# A nanobody against a halobacterial output domain

The target is the Halobacterial output domain-containing protein from unclassified Halobacteriales.

Target sequence: MSQSTTIRMSEFDVEGTEPLSRTIYGAVAEAKGVDPLDLAPLAQVIDCDSLDKFVAQSSDNVTFSIQFEYAGCRVTITETEISIDPKEDS

Starting nanobody, numbered sequentially along the chain: EVQLVESGGGLVQAGGSLRLFCAASGFTVSDNMVAWLRQAPGKRREWVALISRQGGIEYADSVKDRFTISRDNAKNTVSLQMNSLKPEDTAIYFCARYNPDEEVLWGQGTQVTVSS

Predicted starting complex, target first:
Amino acid sequence: MSQSTTIRMSEFDVEGTEPLSRTIYGAVAEAKGVDPLDLAPLAQVIDCDSLDKFVAQSSDNVTFSIQFEYAGCRVTITETEISIDPKEDS
Amino acid sequence: EVQLVESGGGLVQAGGSLRLFCAASGFTVSDNMVAWLRQAPGKRREWVALISRQGGIEYADSVKDRFTISRDNAKNTVSLQMNSLKPEDTAIYFCARYNPDEEVLWGQGTQVTVSS
């Protein structure tokens, strides 16, 4: 049974104003079945404000695939999507 | 007065190594996320590696285990050690800094050519 979540950049970022952190918090919380307020701060894992800047400046002209682990999930950020993949069955 | 200057590019045979340098003027590298990107002729620019303000490091899958990014705060530089080079690594390599409060700053680029 798949627990992975994929969010296309075009679907969640209609105006380009939403922080990646909010999207990642929501997707990880949904994948794990918990309240987003119960997750550890994303900033403890990655420099999310600088990453927001990188993605905002790069999504139309740079190919990238950045992977990190957060709250038991592998998070992958590309120019087209954000993927949340729980690492193990819990 | 702020700038990034790349150096260390050149011609090397496949399997060889090069070390690129990104020297910063007018700002402190450790206060910024710094990334290496590259662009081959006729292709989109692609991300290669980054080092975050906190020192976290990430690599593109295509260069993982062959390239090493590092930061030297005393010299205010970021470097990219490139080992086991392949012809597909041929590109202009750029460094760039990213900060939530500042515009992106790009270097001029340095050419790396890997002959087979």
């Amino acid at each position: 049974m798949s627990q992975s979540t994929t969010i296309r950049m075009s679907e969640f970022d209609v105006e380009g104003t939403e922080p990646l952190s909010r999207t990642i918090y929501g997707a990880v919380a949904e994948a794990k079945g918990v309240d987003p307020l119960d997750l550890a701060p994303l900033a403890q894992v990655i420099d999310c404000d600088s990453l927001d800047k990188f993605v905002a400046q790069s999504s139309d002209n740079v190919t990238f695939s950045i992977q990190f682990e957060y709250a038991g999930c592998r998070v992958t950020i590309t120019e087209t999507e954000i993927s949340i993949d729980p690492k193990e069955d819990s | 007065e702020v700038q990034l200057v790349e150096s260390g590019g050149g011609l090397v045979q496949a399997g060889g190594s090069l070390r690129l340098f990104c020297a910063a003027s007018g700002f402190t590298v450790s206060d910024n996320m710094v990334a290496w990107l590259r662009q081959a002729p006729g292709k989109r620019r692609e991300w290669v590696a980054l080092i975050s303000r906190q020192g976290g490091i990430e690599y593109a899958d295509s260069v993982k285990d062959r390239f090493t990014i590092s930061r030297d705060n005393a010299k205010n530089t970021v470097s990219l050690q490139m080992n086991s080079l392949k012809p597909e690594d041929t590109a202009i390599y750029f460094c760039a800094r990213y900060n939530p409060d500042e515009e992106v700053l790009w270097g001029q680029g340095t050419q790396v050519t890997v002959s087979s």

All structures and binding changes here are computed predictions, not laboratory measurements.

## CDR3 and the target helix

Is this binder improved by p.Tyr98Glu? It appears not; predicted binding worsens sharply. In the template, the best design so far, CDR3's Tyr98 rests against target Lys53 and Phe54. The candidate cannot be placed reliably, perhaps because a carboxylate is a poor substitute for a ring beside phenylalanine.

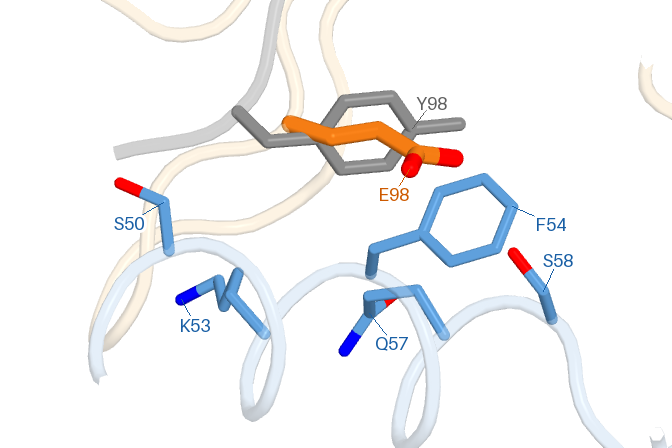
p.Tyr98Glu overlaid on the template's pose near target Lys53 and Phe54, with the old side chain gray, the new one orange and target residues blue. Each close-up shows one of several predicted models, with close polar atoms joined by dashes; a bond that most other predictions lack is treated as absent in the text.

Would a candidate with p.Leu50Trp, p.Tyr98Arg and p.Asn99His bind less well than the template? Yes, far less well, the prediction says. Besides Tyr98's packing, the template has CDR2's Leu50 grazing target Ile66 and CDR3's Asn99 grazing target Lys53. No dependable complex emerges, and the three mutations cannot be judged separately here.

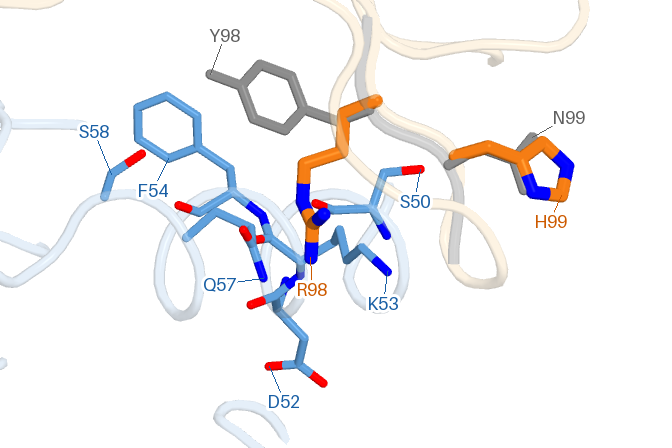
p.Tyr98Arg and p.Asn99His overlaid on the template's pose near target Lys53 and Phe54.

Would swapping the template for the p.Glu102Val candidate improve our hit? No, it is a large predicted setback. CDR3's Glu102 hydrogen-bonds to target Lys53 through its backbone, which valine also has, so that contact does not explain why the pose becomes uncertain. Losing a negative charge near lysine may matter.

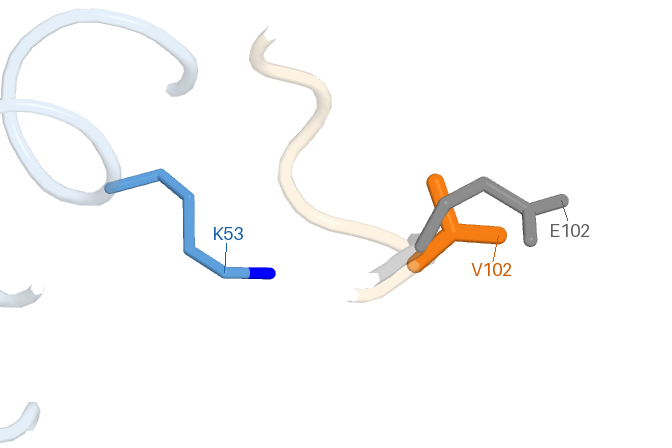
p.Glu102Val beside target Lys53.

## CDR2 and the surface around target Asp47

Is the binder improved by p.Gln54Tyr? It appears not; computed binding worsens. Gln54 in CDR2 lies against Asp47 in a target loop, and tyrosine does the same. The contacts offer no explanation, though a bulky ring may suit this spot poorly.

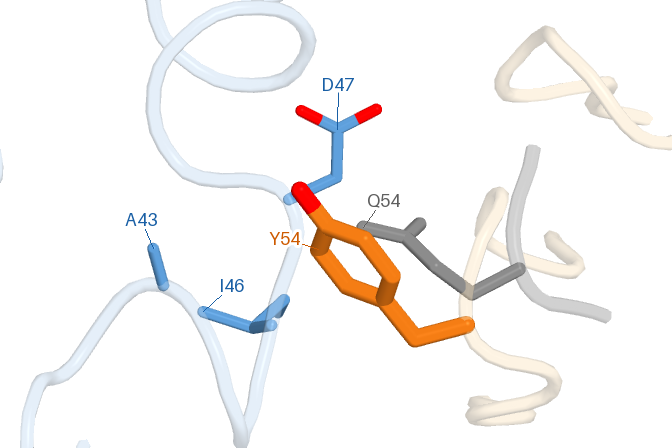
p.Gln54Tyr beside target Ala43, Ile46 and Asp47.

Would the p.Leu50Ile candidate bind less well than the template? Yes, it is expected to bind much less well. Leu50 only brushes Ile66 on a target strand, yet its isomer leaves no reliable pose. Isoleucine branches closer to the backbone, so shape may count as much as hydrophobicity.

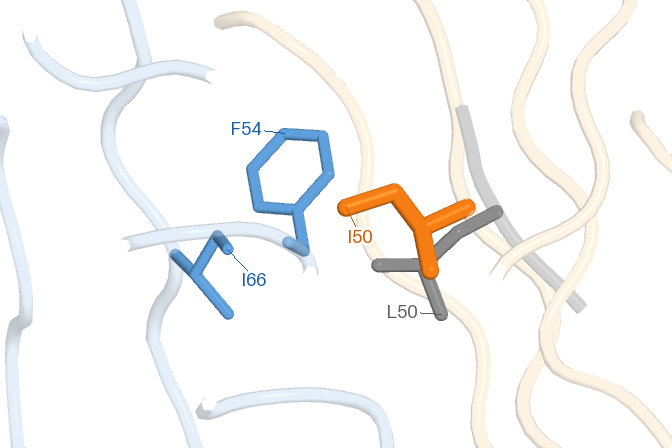
p.Leu50Ile near target Phe54 and Ile66.

Would switching to p.Arg53His improve our hit? No, the model predicts a major setback. Arg53 in CDR2 forms a salt bridge with target Asp47 and a hydrogen bond to target Ser50. Histidine, shorter and mostly neutral, probably cannot supply both, and the candidate's placement is uncertain.

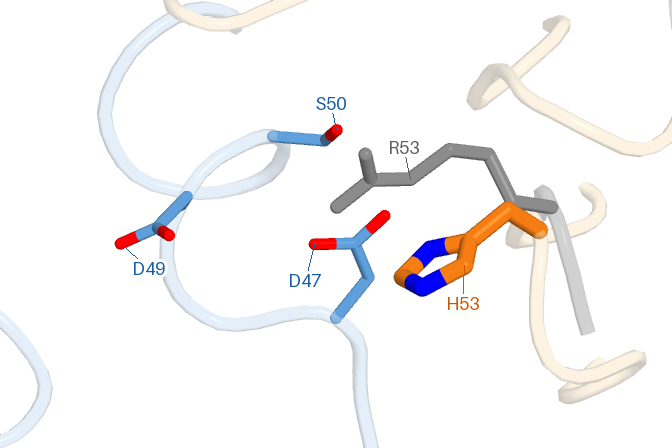
p.Arg53His near target Asp47, Asp49 and Ser50.

Is the binder improved by p.Gln54Asn? It appears so; predicted binding strengthens, and this candidate becomes the template. Where glutamine pressed on target Asp47, asparagine lightly touches target Ala43, Ile46 and Asp47. Together with the tyrosine result, this suggests that a compact side chain fits best.

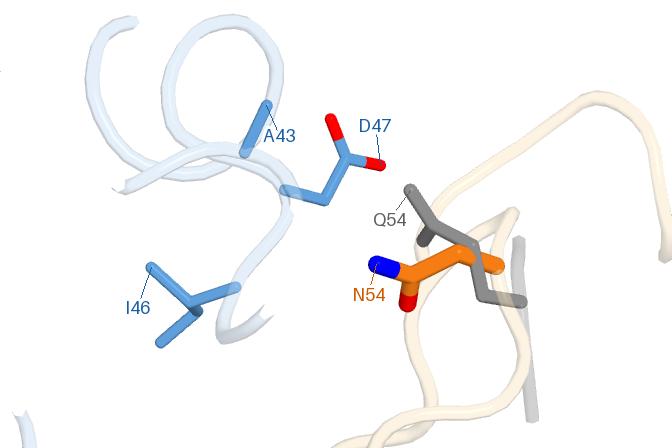
p.Gln54Asn beside target Ala43, Ile46 and Asp47.

## The three CDRs along the helix and its neighbors

Would the p.Pro100Ser candidate bind less well than the template? Yes, far less well in the model. Pro100 sits against Asp49 and Ser50 on the target helix, whereas the candidate has no trustworthy pose. Proline's ring may both provide packing surface and hold CDR3 in shape.

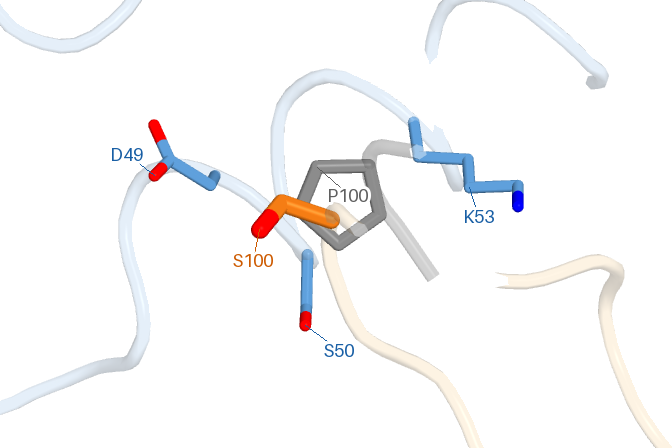
p.Pro100Ser near target Asp49, Ser50 and Lys53.

Would trading the template for p.Leu50Lys improve our hit? No, it is a severe predicted setback. Leucine skims target Ile66, and with lysine the complex cannot be modelled with confidence. A charge is probably costly among these hydrophobic target side chains.

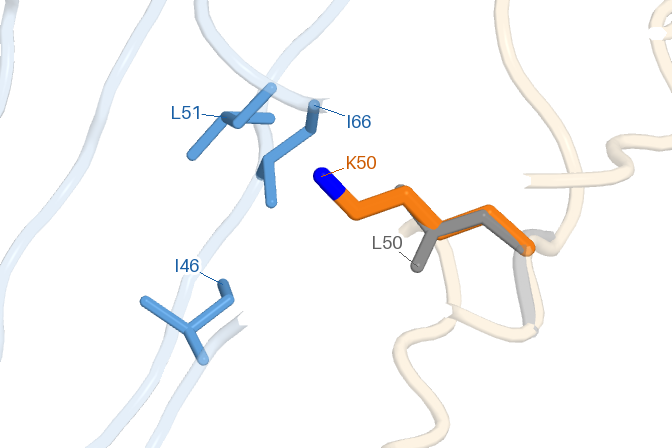
p.Leu50Lys overlaid on the template's pose near target Ile46, Leu51 and Ile66.

Is the binder improved by p.Ser52Gly? It appears so; computed binding improves, and the mutation joins the template. CDR2's Ser52 lay against target Asp47, which glycine hardly reaches. The binder's Met33 and Asn54 now pack against Asp47, and Asn54 hydrogen-bonds to the backbone of target Ala43, although Pro100 loses target Ser50. Removing the side chain may let its neighbors settle closer.

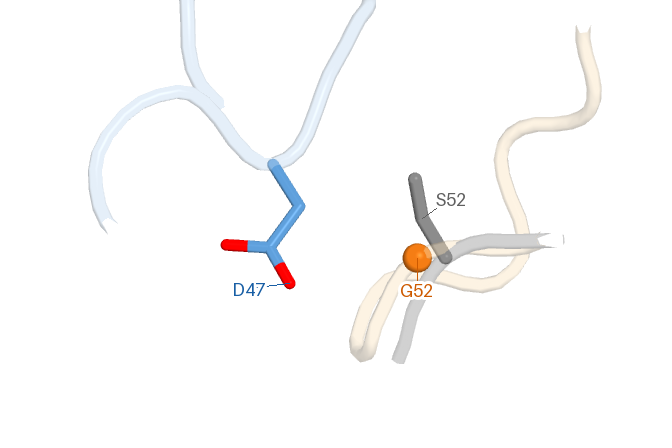
p.Ser52Gly beside target Asp47.

Would p.Tyr98Arg alone bind less well than the template? Yes, predicted binding is far weaker. Tyrosine's packing against target Lys53 and Phe54 gives way to an unresolved pose. Since both charges fare badly here, the missing ring is a likelier cause than the sign of the charge.

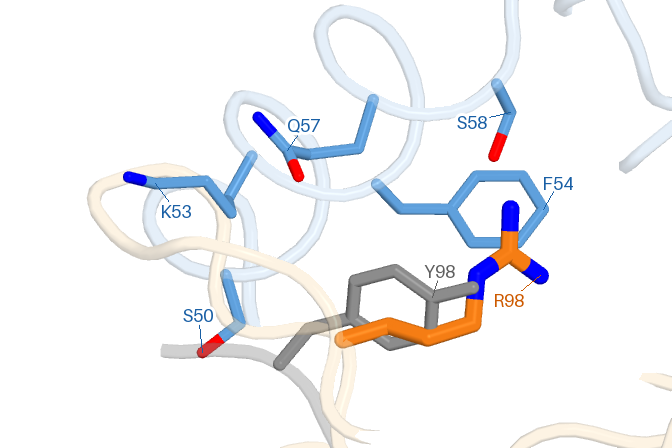
p.Tyr98Arg overlaid on the template's pose near target Lys53 and Phe54.

Would adopting p.Met33Lys, p.Glu58Thr and p.Glu102Asp together improve our hit? No, the computed setback is large. In the template, CDR1's Met33 contacts target Asp47, Ser50 and Leu51, CDR2's Glu58 lies on target Ile66 and Phe68, and Glu102's backbone bonds to target Lys53. The candidate finds no convincing placement, and no single mutation can be blamed.

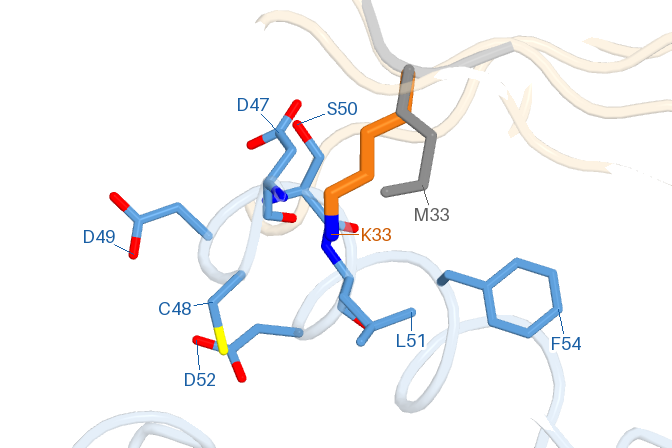
p.Met33Lys overlaid on the template's pose near target Asp47, Ser50 and Leu51.

## CDR2 between the target loop and strand

Is the binder improved by p.Leu50Phe? It appears not; predicted binding is about unchanged, and the template stays. Leucine grazes target Leu51 and Ile66, while phenylalanine packs against both and against target Ile46. Met33 loses target Asp47, however, which may offset the gain.

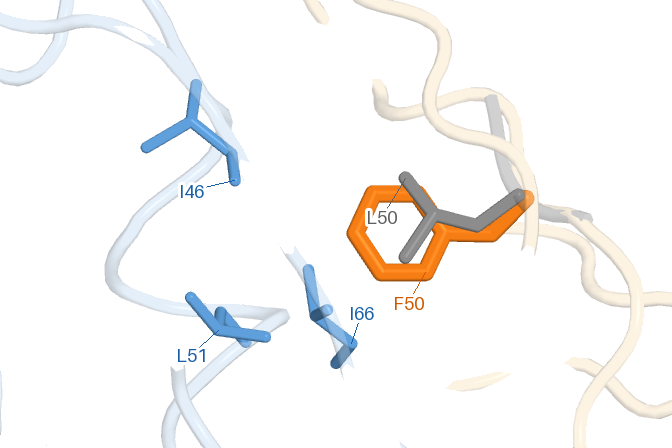
p.Leu50Phe beside target Ile46, Leu51 and Ile66.

Would the p.Arg53Asn candidate bind less well than the template? Yes, much less well, by prediction. Arg53 now engages target Asp47 through packing, a backbone hydrogen bond and the salt bridge, and still bonds to target Ser50. Asparagine, like histidine, yields no reliable pose, suggesting a need for arginine's reach and charge.

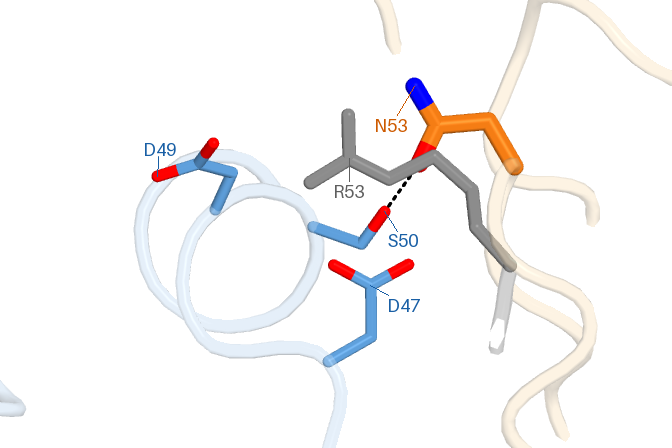
p.Arg53Asn near target Asp47, Asp49 and Ser50.

Would swapping the template for a candidate with p.Leu50Met, p.Gly56Ser and p.Glu58Gln improve our hit? Yes, it is a predicted improvement, and all three CDR2 mutations carry forward. Met50 turns leucine's light touches into packing against target Leu51, Phe54 and Ile66. Where Gly56 brushed target Val45, Ser56 hydrogen-bonds to the backbone of target Asp47. Gln58 keeps target Ile66 and exchanges Phe68 for Ile46.

Elsewhere, the binder's Asn54 gains a hydrogen bond to the backbone of target Ile46, and Val104's backbone gains one to target Gln57. Fuller packing and added hydrogen bonds may both help, but the credit cannot be divided.

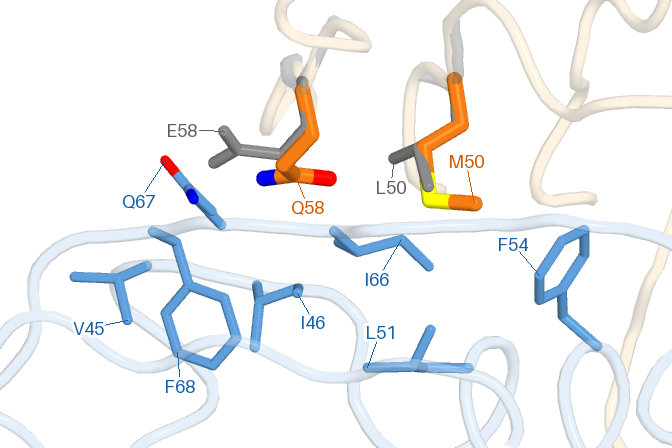
p.Glu58Gln and p.Leu50Met near target Ile46, Leu51, Phe54, Ile66 and Phe68.

## CDR3 and CDR1 around target Phe54

Is the binder improved by p.Tyr98Leu? It appears not; modelled binding worsens. Leucine keeps target Phe54 but loses Lys53, and the binder's Met50 also leaves Phe54. New contacts from binder Leu37, Arg44 and Gln58 apparently do not compensate. Hydrophobicity seems to replace only part of what the ring provides.

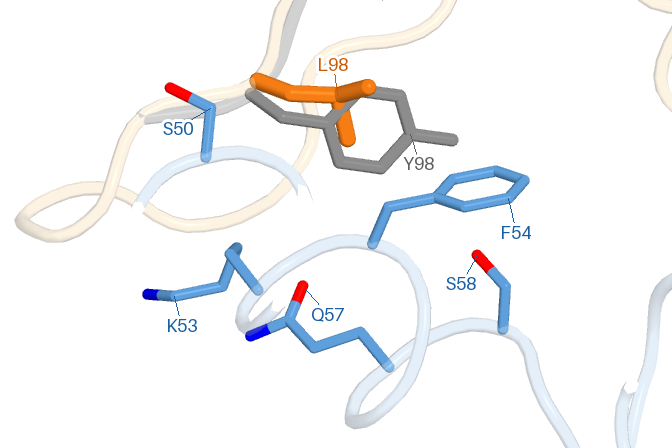
p.Tyr98Leu beside target Lys53 and Phe54.

Would the p.Tyr98Phe candidate bind less well than the template? No, it is predicted to bind about as well, and tyrosine stays. Phenylalanine preserves the packing on target Lys53 and Phe54. The binder's Asn99 gains a backbone hydrogen bond to Lys53, while Val104 loses its bond to target Gln57. The ring seems to matter more than the hydroxyl.

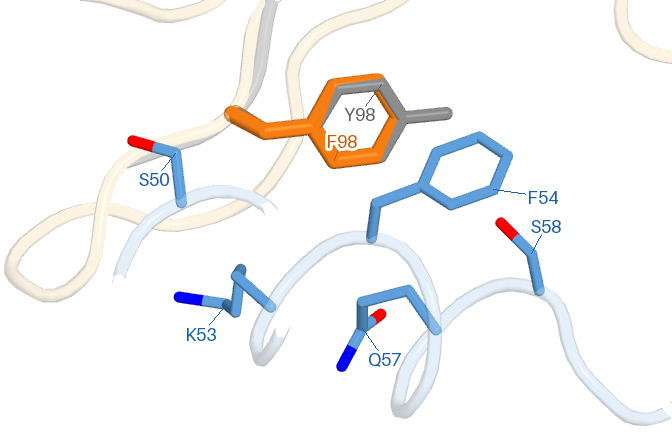
p.Tyr98Phe beside target Lys53 and Phe54.

Would taking on p.Met33Ile, p.Pro100Asn and p.Asp101Ala improve our hit? No, a steep setback is predicted. In the template, Met33 rests on target Ser50 and Phe54, Pro100 meets target Asp49 and bonds through its backbone to target Lys53, and CDR3's Asp101 grazes that lysine. The candidate's pose is unreliable. Losing proline is a plausible contributor, given the serine result, but is not isolated here.

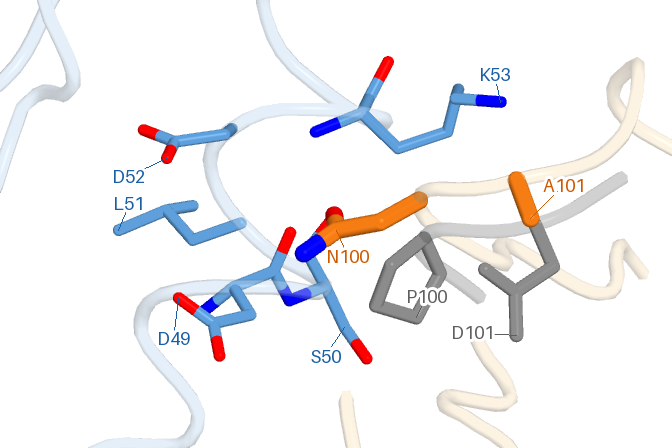
p.Pro100Asn and p.Asp101Ala overlaid on the template's pose near target Asp49, Ser50 and Lys53.

Is the binder improved by p.Met33Gln? It appears not; predicted binding falls sharply. Methionine nestles against target Ser50 and Phe54, whereas glutamine gives no credible complex. The two are similar in length, so the polar amide is the likely difficulty.

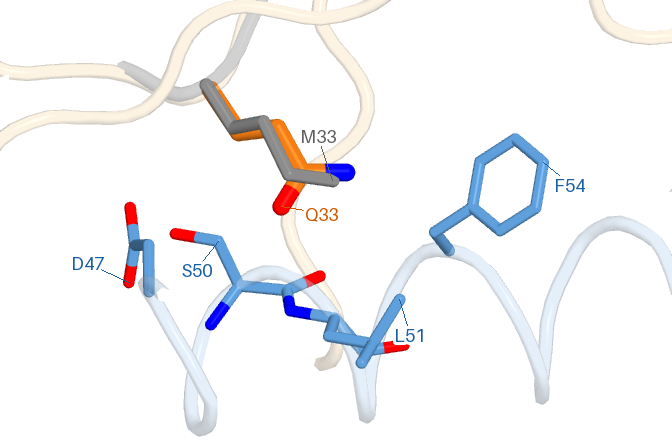
p.Met33Gln overlaid on the template's pose near target Asp47, Ser50, Leu51 and Phe54.

## What the target wants from a binder

The best design carries p.Leu50Met, p.Ser52Gly, p.Gln54Asn, p.Gly56Ser and p.Glu58Gln, all in CDR2. It is predicted to bind far better than the starting nanobody, with a confidently modelled interface.

Final sequence: EVQLVESGGGLVQAGGSLRLFCAASGFTVSDNMVAWLRQAPGKRREWVAMIGRNGSIQYADSVKDRFTISRDNAKNTVSLQMNSLKPEDTAIYFCARYNPDEEVLWGQGTQVTVSS

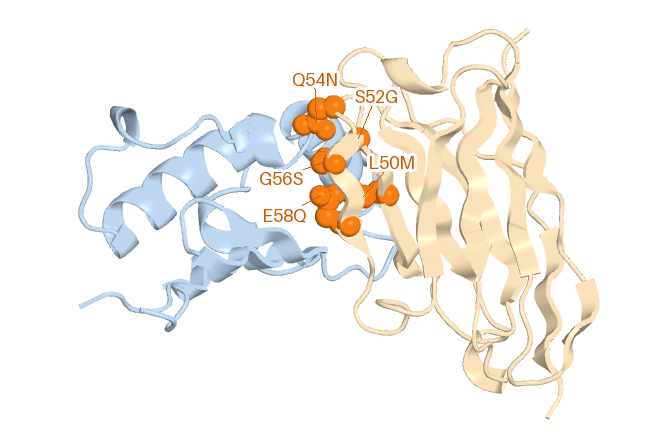
The final complex, with the target pale blue, the binder pale orange and side chains that differ from the start as orange spheres.

Around target Phe54, the predictions favor an aromatic ring at binder position 98 and methionine at 33. Position 50 accepts leucine, phenylalanine or methionine, the last favored only as part of a set with Ser56 and Gln58. At the target's Asp47 loop, they favor Arg53 for the salt bridge, glycine at 52 and the compact Asn54, which bonds to the target backbone. Near target Asp49 and Lys53, they favor keeping Pro100 and Glu102.

The binder's framework also carries the modelled interface, though no candidate tests it. Leu37, Arg44, Arg45 and Trp47 meet the target from Asp60 to Ile66, with Arg45 and Trp47 pairing backbone to backbone with target Thr63.

The predictions argue against charge at binder positions 50 and 98, isoleucine at 50, a polar amide at 33, a bulky ring at 54, and shorter, neutral replacements for Arg53.